# Reading an antibody interface with a DUF6922 protein

On one helix of the target, a DUF6922 domain-containing protein from the Patescibacteria group, sits a phenylalanine that meets aromatic side chains from both chains of the starting antibody Fv. Around it lies a hydrophobic patch bordered by charged residues. None of the binders described here has been made or assayed, and all structures and effects on binding are predictions.

Target sequence: MLLLSIPKSTQKIFWSCKPSTLDSQKHKEYIVHQVLQHGDLEDYRWLKEQYSRQEIKDIFISKPRPTYQSQTFNFIKNFLLKISQSLPKERYVKSSL

Starting Fv: VH: QVQLVQSGAEVKKPGSSVKVSCKASGGTIDYLLISWVRQAPGQGLEWMGWIIRLFESTNYAQKFQGRVIITADESSNTAYMELNSLKSEDTAVYYCAKGLDGYIGLSHAFEPTPLDIWGQGTMVTVSS VL: DIVLTQTPLSLPVSLGDQASISCRSSQSNLNGNGVISFHWYLQKPGQSPKLLIYKASNLASGVPDRFSGSGSGTDFTLKISRVEAEDLGVYFCSQTYEGFIITFGAGTKLELK

Computed backbone of the complex, before any changes:
Amino acid sequence: MLLLSIPKSTQKIFWSCKPSTLDSQKHKEYIVHQVLQHGDLEDYRWLKEQYSRQEIKDIFISKPRPTYQSQTFNFIKNFLLKISQSLPKERYVKSSL
Amino acid sequence: QVQLVQSGAEVKKPGSSVKVSCKASGGTIDYLLISWVRQAPGQGLEWMGWIIRLFESTNYAQKFQGRVIITADESSNTAYMELNSLKSEDTAVYYCAKGLDGYIGLSHAFEPTPLDIWGQGTMVTVSS
Amino acid sequence: DIVLTQTPLSLPVSLGDQASISCRSSQSNLNGNGVISFHWYLQKPGQSPKLLIYKASNLASGVPDRFSGSGSGTDFTLKISRVEAEDLGVYFCSQTYEGFIITFGAGTKLELK
Repeated sequence: MLLLSIPKSTQKIFWSCKPSTLDSQKHKEYIVHQVLQHGDLEDYRWLKEQYSRQEIKDIFISKPRPTYQSQTFNFIKNFLLKISQSLPKERYVKSSL
Repeated sequence: QVQLVQSGAEVKKPGSSVKVSCKASGGTIDYLLISWVRQAPGQGLEWMGWIIRLFESTNYAQKFQGRVIITADESSNTAYMELNSLKSEDTAVYYCAKGLDGYIGLSHAFEPTPLDIWGQGTMVTVSS
Repeated sequence: DIVLTQTPLSLPVSLGDQASISCRSSQSNLNGNGVISFHWYLQKPGQSPKLLIYKASNLASGVPDRFSGSGSGTDFTLKISRVEAEDLGVYFCSQTYEGFIITFGAGTKLELK
């Protein structure tokens, strides 16, 4: 278990659990998706200190979560991670009801 | 307030390379989207590419793909544009410019324009 | 590939005149909800370009209210209600396109008669 030292400004985006209980290996998917959906630039800088760009990219591609707004998904895929392969948008973007 | 200060004028021979610097102050280069735009004498503006170092992301205009390299260095807070295999038609003023801050965020649509702060320009003359 | 066509390329004026500059994009903005952005810049003689108007109609900081911008789709207009000497120079329209390519119009030179 690798406990994270999470900045106070970043802790608020992990509302589903106590930040002190986050494990960098066990909760990697949750941590990555929470920062990508809800974080700002400082939160992303922190995320890169925890994981490589390739690790972040691999999680985003292989472990989709239906938590994103459409424009956030487009931004992450095309600008932040520059993923050229097609991704199933319906597995990332919340259903609009 | 962000300011961009560029390196001085250069005179180059055809076939050589030039590397122009763009030092930022009032902000960290990692969070800035920096575009390079050139203007040949008496001509209009031509976009060459942009970089945002935090995302390790660059994009180049098709015309310059393969000849231009845009980089940024956090320790010196400086962006660079290198143009290789210079020709006489590369004679121009080269500008760096930054995108508007409020449009760079993970929860917002990314947009490289408008360019709200411009460097003073760097004249590059290519002559034999 | 977007082409921006500015008209006129040269606009001679007297001080105090109204001025109007047009820019037409070669492509309609079908997904214009922030995907394609349209802006205006002024380059005064011997100076770097400066942002005047962003997202078609918003004045940049410090730009006097005699400037206005309008338009949608493919047709955009910049207007000056009363031209002052400090307004002389070259006006460029600009658009960002899918894939985040930046395009400029050829410029309109605002100059004294």

Binder residues are marked HC for the heavy chain or LC for the light chain, and unmarked residues belong to the target. Numbering is sequential along each chain and follows no antibody scheme.

The phenylalanine is F79, which touches HC W50 and LC F100. Target L41, Y44, F75 and L80 extend the patch, while R45, K48 and R53 form salt bridges with the heavy chain. Each step makes one replacement in the template, meaning the best design so far.

## Step 1: HC L106V

HC L106, in CDR-H3, rests against target Y44 and F75. With the shorter valine, predicted binding is essentially unchanged, and the template stays as it is.

Valine keeps Y44 and trades F75 for L36 and G39. Elsewhere, HC L33, HC I52 and HC F55 gain contact with F79, while HC E56 loses its salt bridge to R53. These gains and losses may cancel.

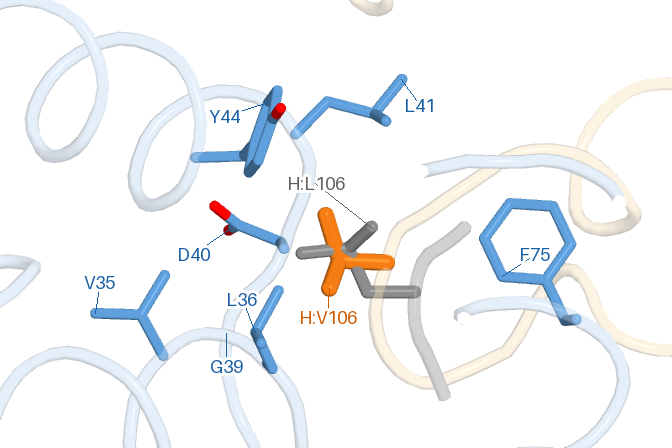
HC L106V, with the old side chain in gray, the new one in orange, and target residues including L36, G39, Y44 and F75 in blue. Each close-up shows one of several predicted models, with close polar atoms joined by dashes; a bond that most other predictions lack is treated as absent in the text.

## Step 2: HC S57W

In CDR-H2, HC S57 hydrogen-bonds to the backbone of target F79. Tryptophan here leaves predicted binding greatly reduced, so serine stays.

The variant has no reliable placement on the target, and its contacts cannot be read. A large ring probably fits poorly where a small hydroxyl approaches the target's main chain.

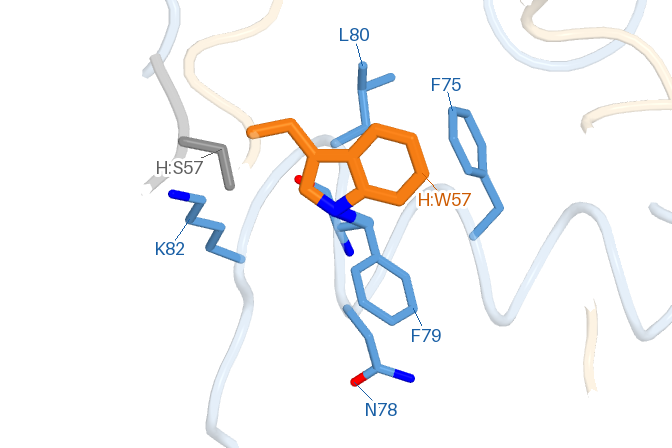
HC S57W beside target N78, F79, L80 and K82.

## Step 3: HC L106Q

Glutamine puts a polar amide in place of the leucine that lies on target Y44 and F75. Predicted binding is about the same, and the replacement is not kept.

The glutamine only grazes Q37, Q69 and T72. As in step 1, the heavy chain gains packing on F79 and loses the R53 salt bridge. The leucine's own contacts appear dispensable, or at least easy to compensate for.

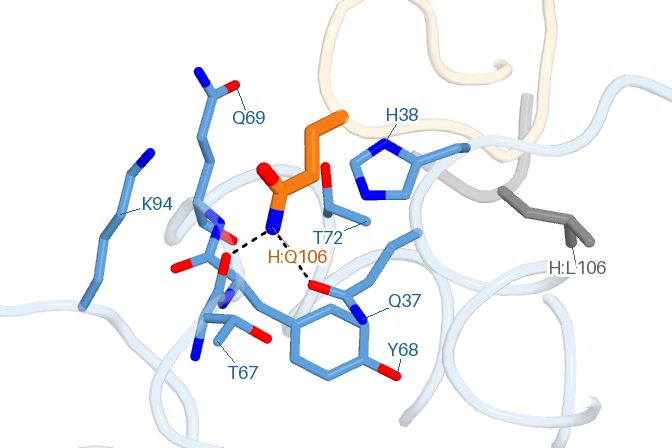
HC L106Q near target Q37, Q69 and T72, with the old binder overlaid on the new pose.

## Step 4: HC E56Q

HC E56 in CDR-H2 forms salt bridges with target K48 and R53 and also lies against R53. Glutamine preserves its shape but removes its charge. Predicted binding is reduced, and the template keeps glutamate.

The amide makes only faint contact with the two basic residues. Because the side chains are so similar in size, the missing negative charge is the likely cause.

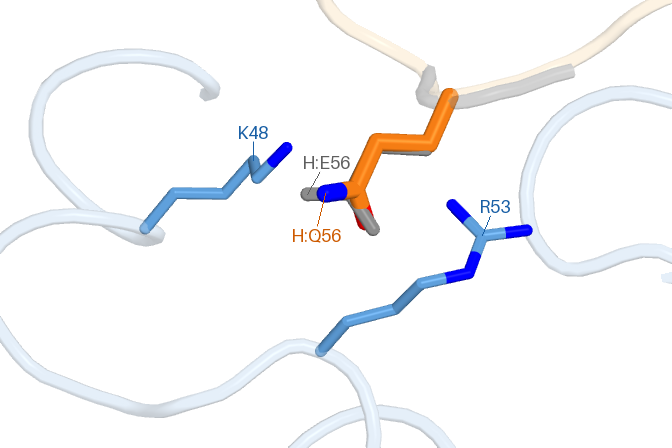
HC E56Q facing target K48 and R53.

## Step 5: HC L106H

Histidine brings a polar ring to the position where leucine contacts target Y44 and F75. There is no clear change in predicted binding, so leucine remains.

The ring brushes Q37, H38, Q69 and T72, and the same three heavy-chain residues as in step 1 gain contact with F79. With three quite different side chains tolerated, position HC 106 seems to demand no particular chemistry in this template.

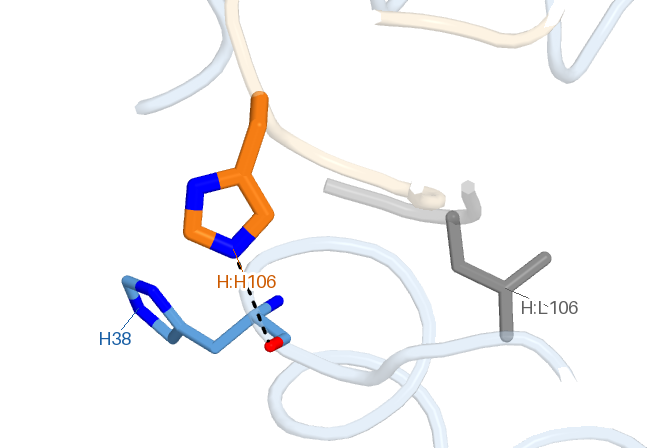
HC L106H near target H38, with the old binder superimposed on the new pose.

## Step 6: HC I52F

HC I52 sits in CDR-H2 and has no consistent contact with the target. When it becomes phenylalanine, predicted binding is improved, and this variant becomes the template.

The new ring lies against both L41 and F79. Its longer reach probably lets it cover hydrophobic surface that isoleucine leaves open, linking two parts of the patch.

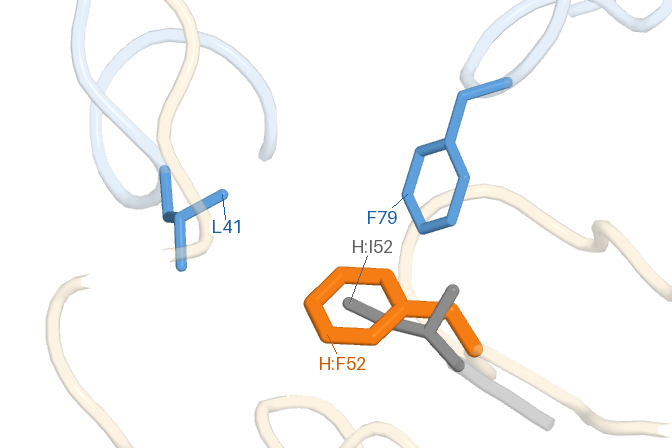
HC I52F with target L41 and F79.

## Step 7: HC S57R

In the new template, HC S57 touches target K82 as well as bonding to the F79 backbone. Arginine at this position reduces predicted binding and is dropped.

It keeps the hydrogen bond and contacts F79 and K82, but brings its positive charge close to that lysine. HC T58 loses its backbone hydrogen bond to K82 and HC L106 leaves F75, although HC Y103 gains L41. Repulsion may contribute, and the tryptophan result suggests that bulk is also unwelcome.

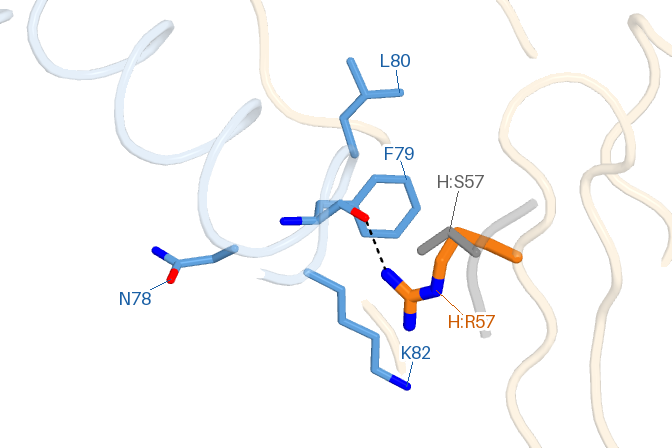
HC S57R next to target F79 and K82.

## Step 8: HC F55L

HC F55 in CDR-H2 nestles among target L41, Y44, F75, F79 and L80, and its backbone hydrogen-bonds to R53. Predicted binding is sharply reduced with leucine, so phenylalanine stays.

No dependable bound arrangement emerges. Leucine is hydrophobic too, which suggests that this spot needs the size and flat shape of the ring.

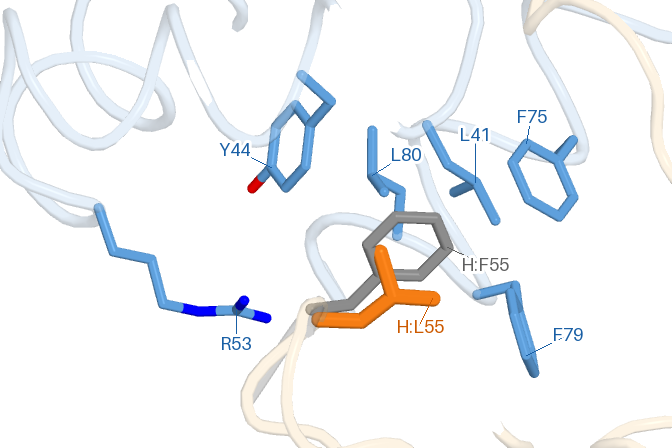
HC F55L among target L41, Y44, R53, F75, F79 and L80.

## Step 9: LC N33Y

LC N33, in CDR-L1, makes only glancing contact with target N74. Tyrosine leaves predicted binding effectively unchanged and is not carried forward.

The tyrosine rests on Q71, HC L106 gains L36, and HC S107 forms a backbone-to-backbone hydrogen bond with Q37. The contacts do not explain why these additions bring no benefit.

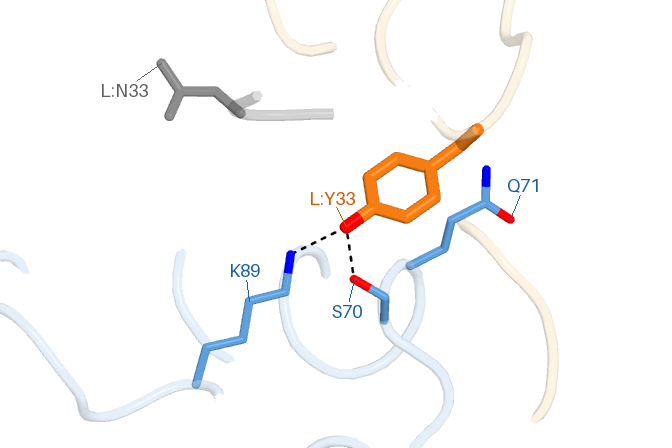
LC N33Y near target S70, Q71 and K89, with the old binder overlaid on the new pose.

## Step 10: HC L106V

The replacement from step 1 returns in the template carrying HC F52, where HC L106 contacts target G39, D40, Y44, F75 and L80. Predicted binding is improved, and valine joins the template.

The binder shifts on the target, leaving the valine only skimming Q37. HC I104 now lies against Y44 and L80, and HC P112 reaches F79, while HC A109 loses Q71. The gain probably comes from this repacking of CDR-H3. Since the same replacement is neutral without HC F52, its value appears to depend on that background.

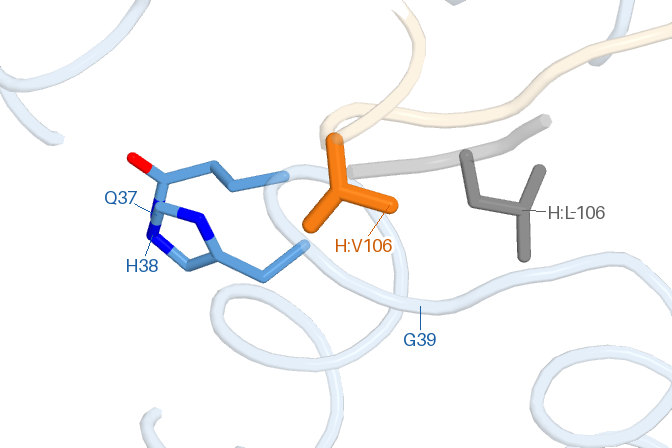
HC L106V near target Q37, H38 and G39, with the old binder superimposed on the new pose.

## Step 11: HC Y31L

HC Y31 in CDR-H1 lies across target L41, E42 and R45, hydrogen-bonding to the latter two. Leucine brings a large reduction in predicted binding and is discarded.

It still touches E42 and R45 but loses L41 and both hydrogen bonds. Also gone are the HC D30 salt bridge to R45 and the contacts of HC L33 and HC S57 with F79. Tyrosine's combination of ring and hydroxyl likely helps hold its neighbors in position too.

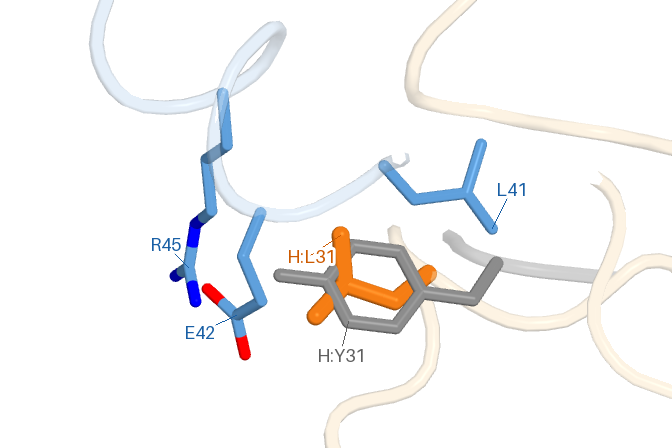
HC Y31L against target L41, E42 and R45.

## Step 12: HC F55L

This replacement is repeated with HC V106 present. HC F55 still contacts target L41, Y44, F75, F79 and L80, with its backbone bonded to R53. Once more, predicted binding is greatly reduced, and the template is retained.

The leucine variant again cannot be placed with confidence. Repacking CDR-H3 apparently does not relieve the need for this ring.

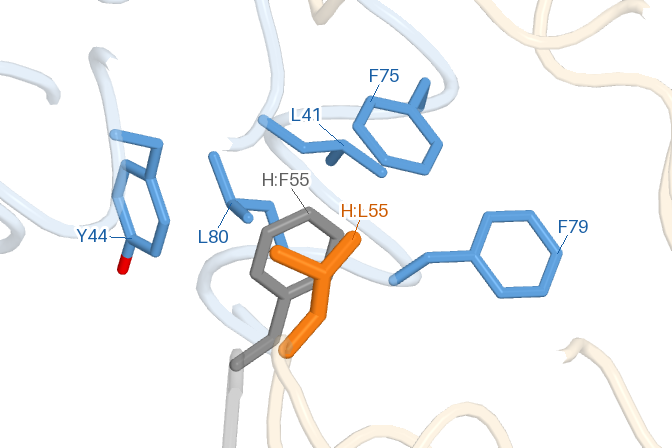
HC F55L with target L41, Y44, F75, F79 and L80.

## Step 13: HC Y103N

HC Y103 in CDR-H3 has only marginal contact with target F75. With the smaller asparagine, predicted binding is reduced, so tyrosine is kept.

Asparagine finds no stable partner on the target. HC V106 gains a backbone hydrogen bond with G39, but HC I104 loses Y44 and L80, and HC N59 loses its hydrogen bond to K82. The tyrosine may act indirectly, supporting the loop shape that presents HC I104.

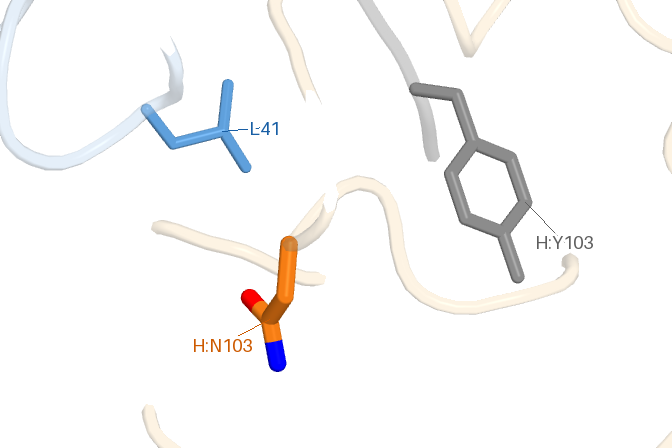
HC Y103N near target L41, with the old binder overlaid on the new pose.

## Step 14: HC L33M

HC L33 in CDR-H1 leans on target F79. Exchanging it for methionine leaves predicted binding about where it is, and leucine stays.

Methionine makes the same contact, so either medium-sized hydrophobic side chain seems adequate.

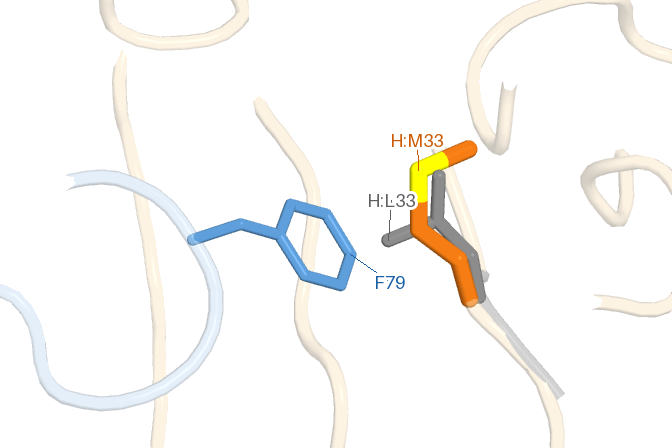
HC L33M beside target F79.

## Step 15: HC E56I

In the current template, HC E56 forms a salt bridge with target K48 and rests against R53. Predicted binding is strongly reduced by isoleucine, which is not adopted.

There is no trustworthy pose to inspect. Like glutamine, isoleucine removes the charge, but it also sets a branched, nonpolar group beside two basic residues. That may explain the larger loss, though the two steps use different templates.

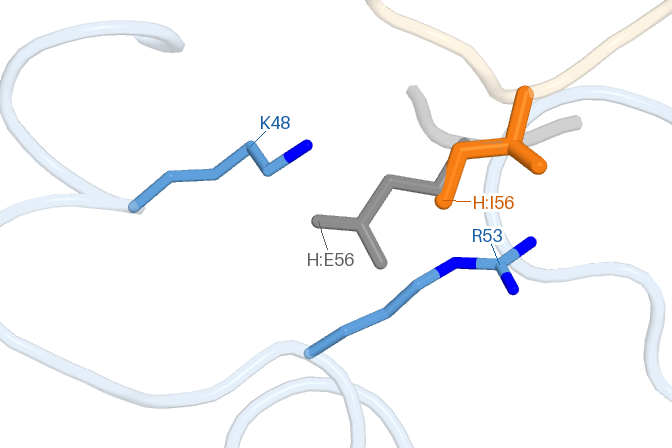
HC E56I with target K48 and R53.

## Step 16: LC F100S

LC F100 in CDR-L3 covers target F75, N78 and F79. When serine takes its place, predicted binding is greatly reduced, and the template keeps the ring.

Serine scarcely reaches F79, and HC L33, HC W50 and HC F52 all lose their contact with that residue. The light-chain ring probably completes a shared pocket that holds F79 against the heavy chain.

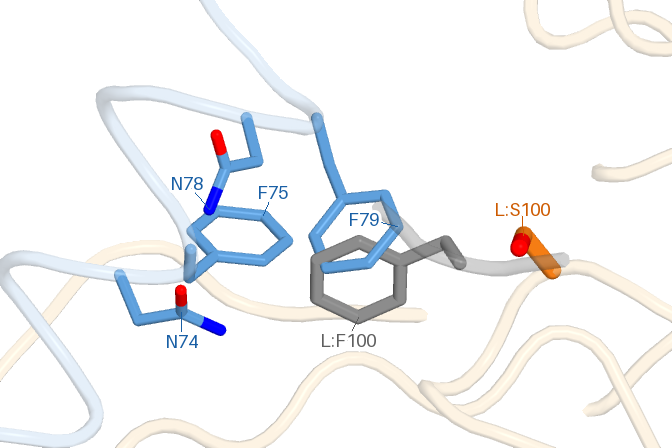
LC F100S facing target N74, F75, N78 and F79.

## Step 17: HC F110L

HC F110 in CDR-H3 sits against target F75. Leucine reduces predicted binding and is set aside.

It still touches F75, but HC I104 loses L80, HC P112 loses F79, and LC F100 loses N78. The larger ring may brace the surrounding packing in a way that leucine cannot.

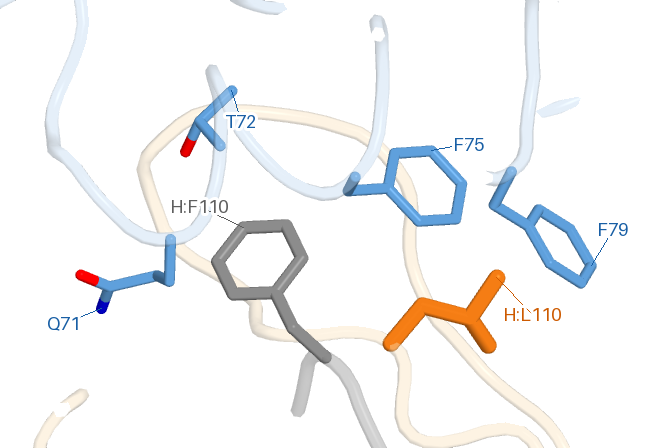
HC F110L near target Q71, T72, F75 and F79.

## Step 18: HC G102A

HC G102 in CDR-H3 is just within reach of target L41, and alanine adds a methyl group. Predicted binding is practically unchanged, so glycine remains.

Alanine's contact with L41 is equally light. The methyl seems to be accommodated without adding useful packing.

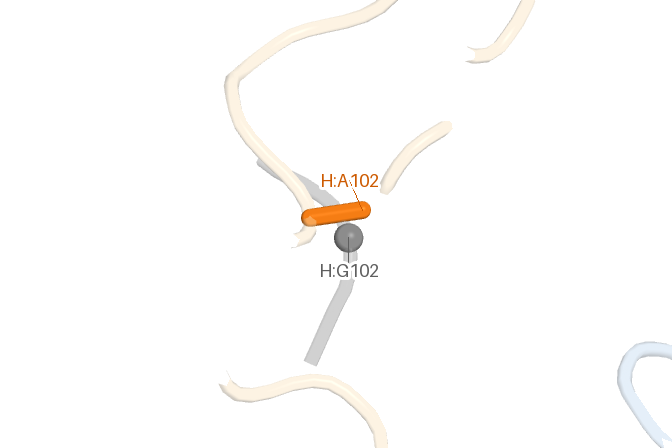
HC G102A, with no target residue close enough to be drawn.

## The resulting design

The best design carries HC I52F and HC L106V. Its predicted binding is greatly improved over the starting Fv, although the modelled interface is only moderately certain.

Final Fv: VH: QVQLVQSGAEVKKPGSSVKVSCKASGGTIDYLLISWVRQAPGQGLEWMGWIFRLFESTNYAQKFQGRVIITADESSNTAYMELNSLKSEDTAVYYCAKGLDGYIGVSHAFEPTPLDIWGQGTMVTVSS VL: DIVLTQTPLSLPVSLGDQASISCRSSQSNLNGNGVISFHWYLQKPGQSPKLLIYKASNLASGVPDRFSGSGSGTDFTLKISRVEAEDLGVYFCSQTYEGFIITFGAGTKLELK

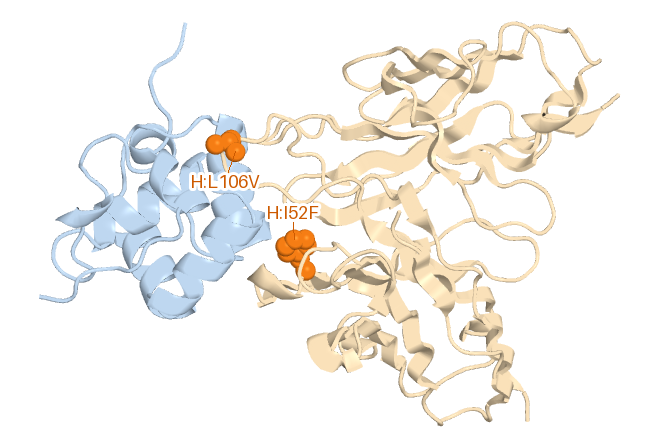
The final complex, with the target in pale blue, the binder in pale orange, and the side chains changed by HC I52F and HC L106V as orange spheres.

## What this target wants from a binder

The predictions favor aromatic coverage of the patch formed by target L41, Y44, F75, F79 and L80. HC F55 spans it, HC F52 links L41 with F79, and LC F100 and HC F110 cover F75. Around F79, LC F100 is joined by HC W50 and by leucine or methionine at HC 33. With HC F52 present, valine at HC 106 is favored, apparently because it lets the hydrophobic HC I104 reach Y44 and L80.

At the charged rim, the predictions favor tyrosine at HC 31 for E42 and R45, a negative charge at HC 56 beside K48 and R53, and a small serine at HC 57 for the F79 backbone. HC D30 and HC E74 also pair with R45, though no step tests them.

The changes to avoid are shrinking the rings at HC 31, HC 55, HC 110 or LC 100, neutralizing HC 56, and putting bulk or positive charge at HC 57 near K82. The predictions also favor keeping HC Y103, which hardly contacts the target but may support the loop that does.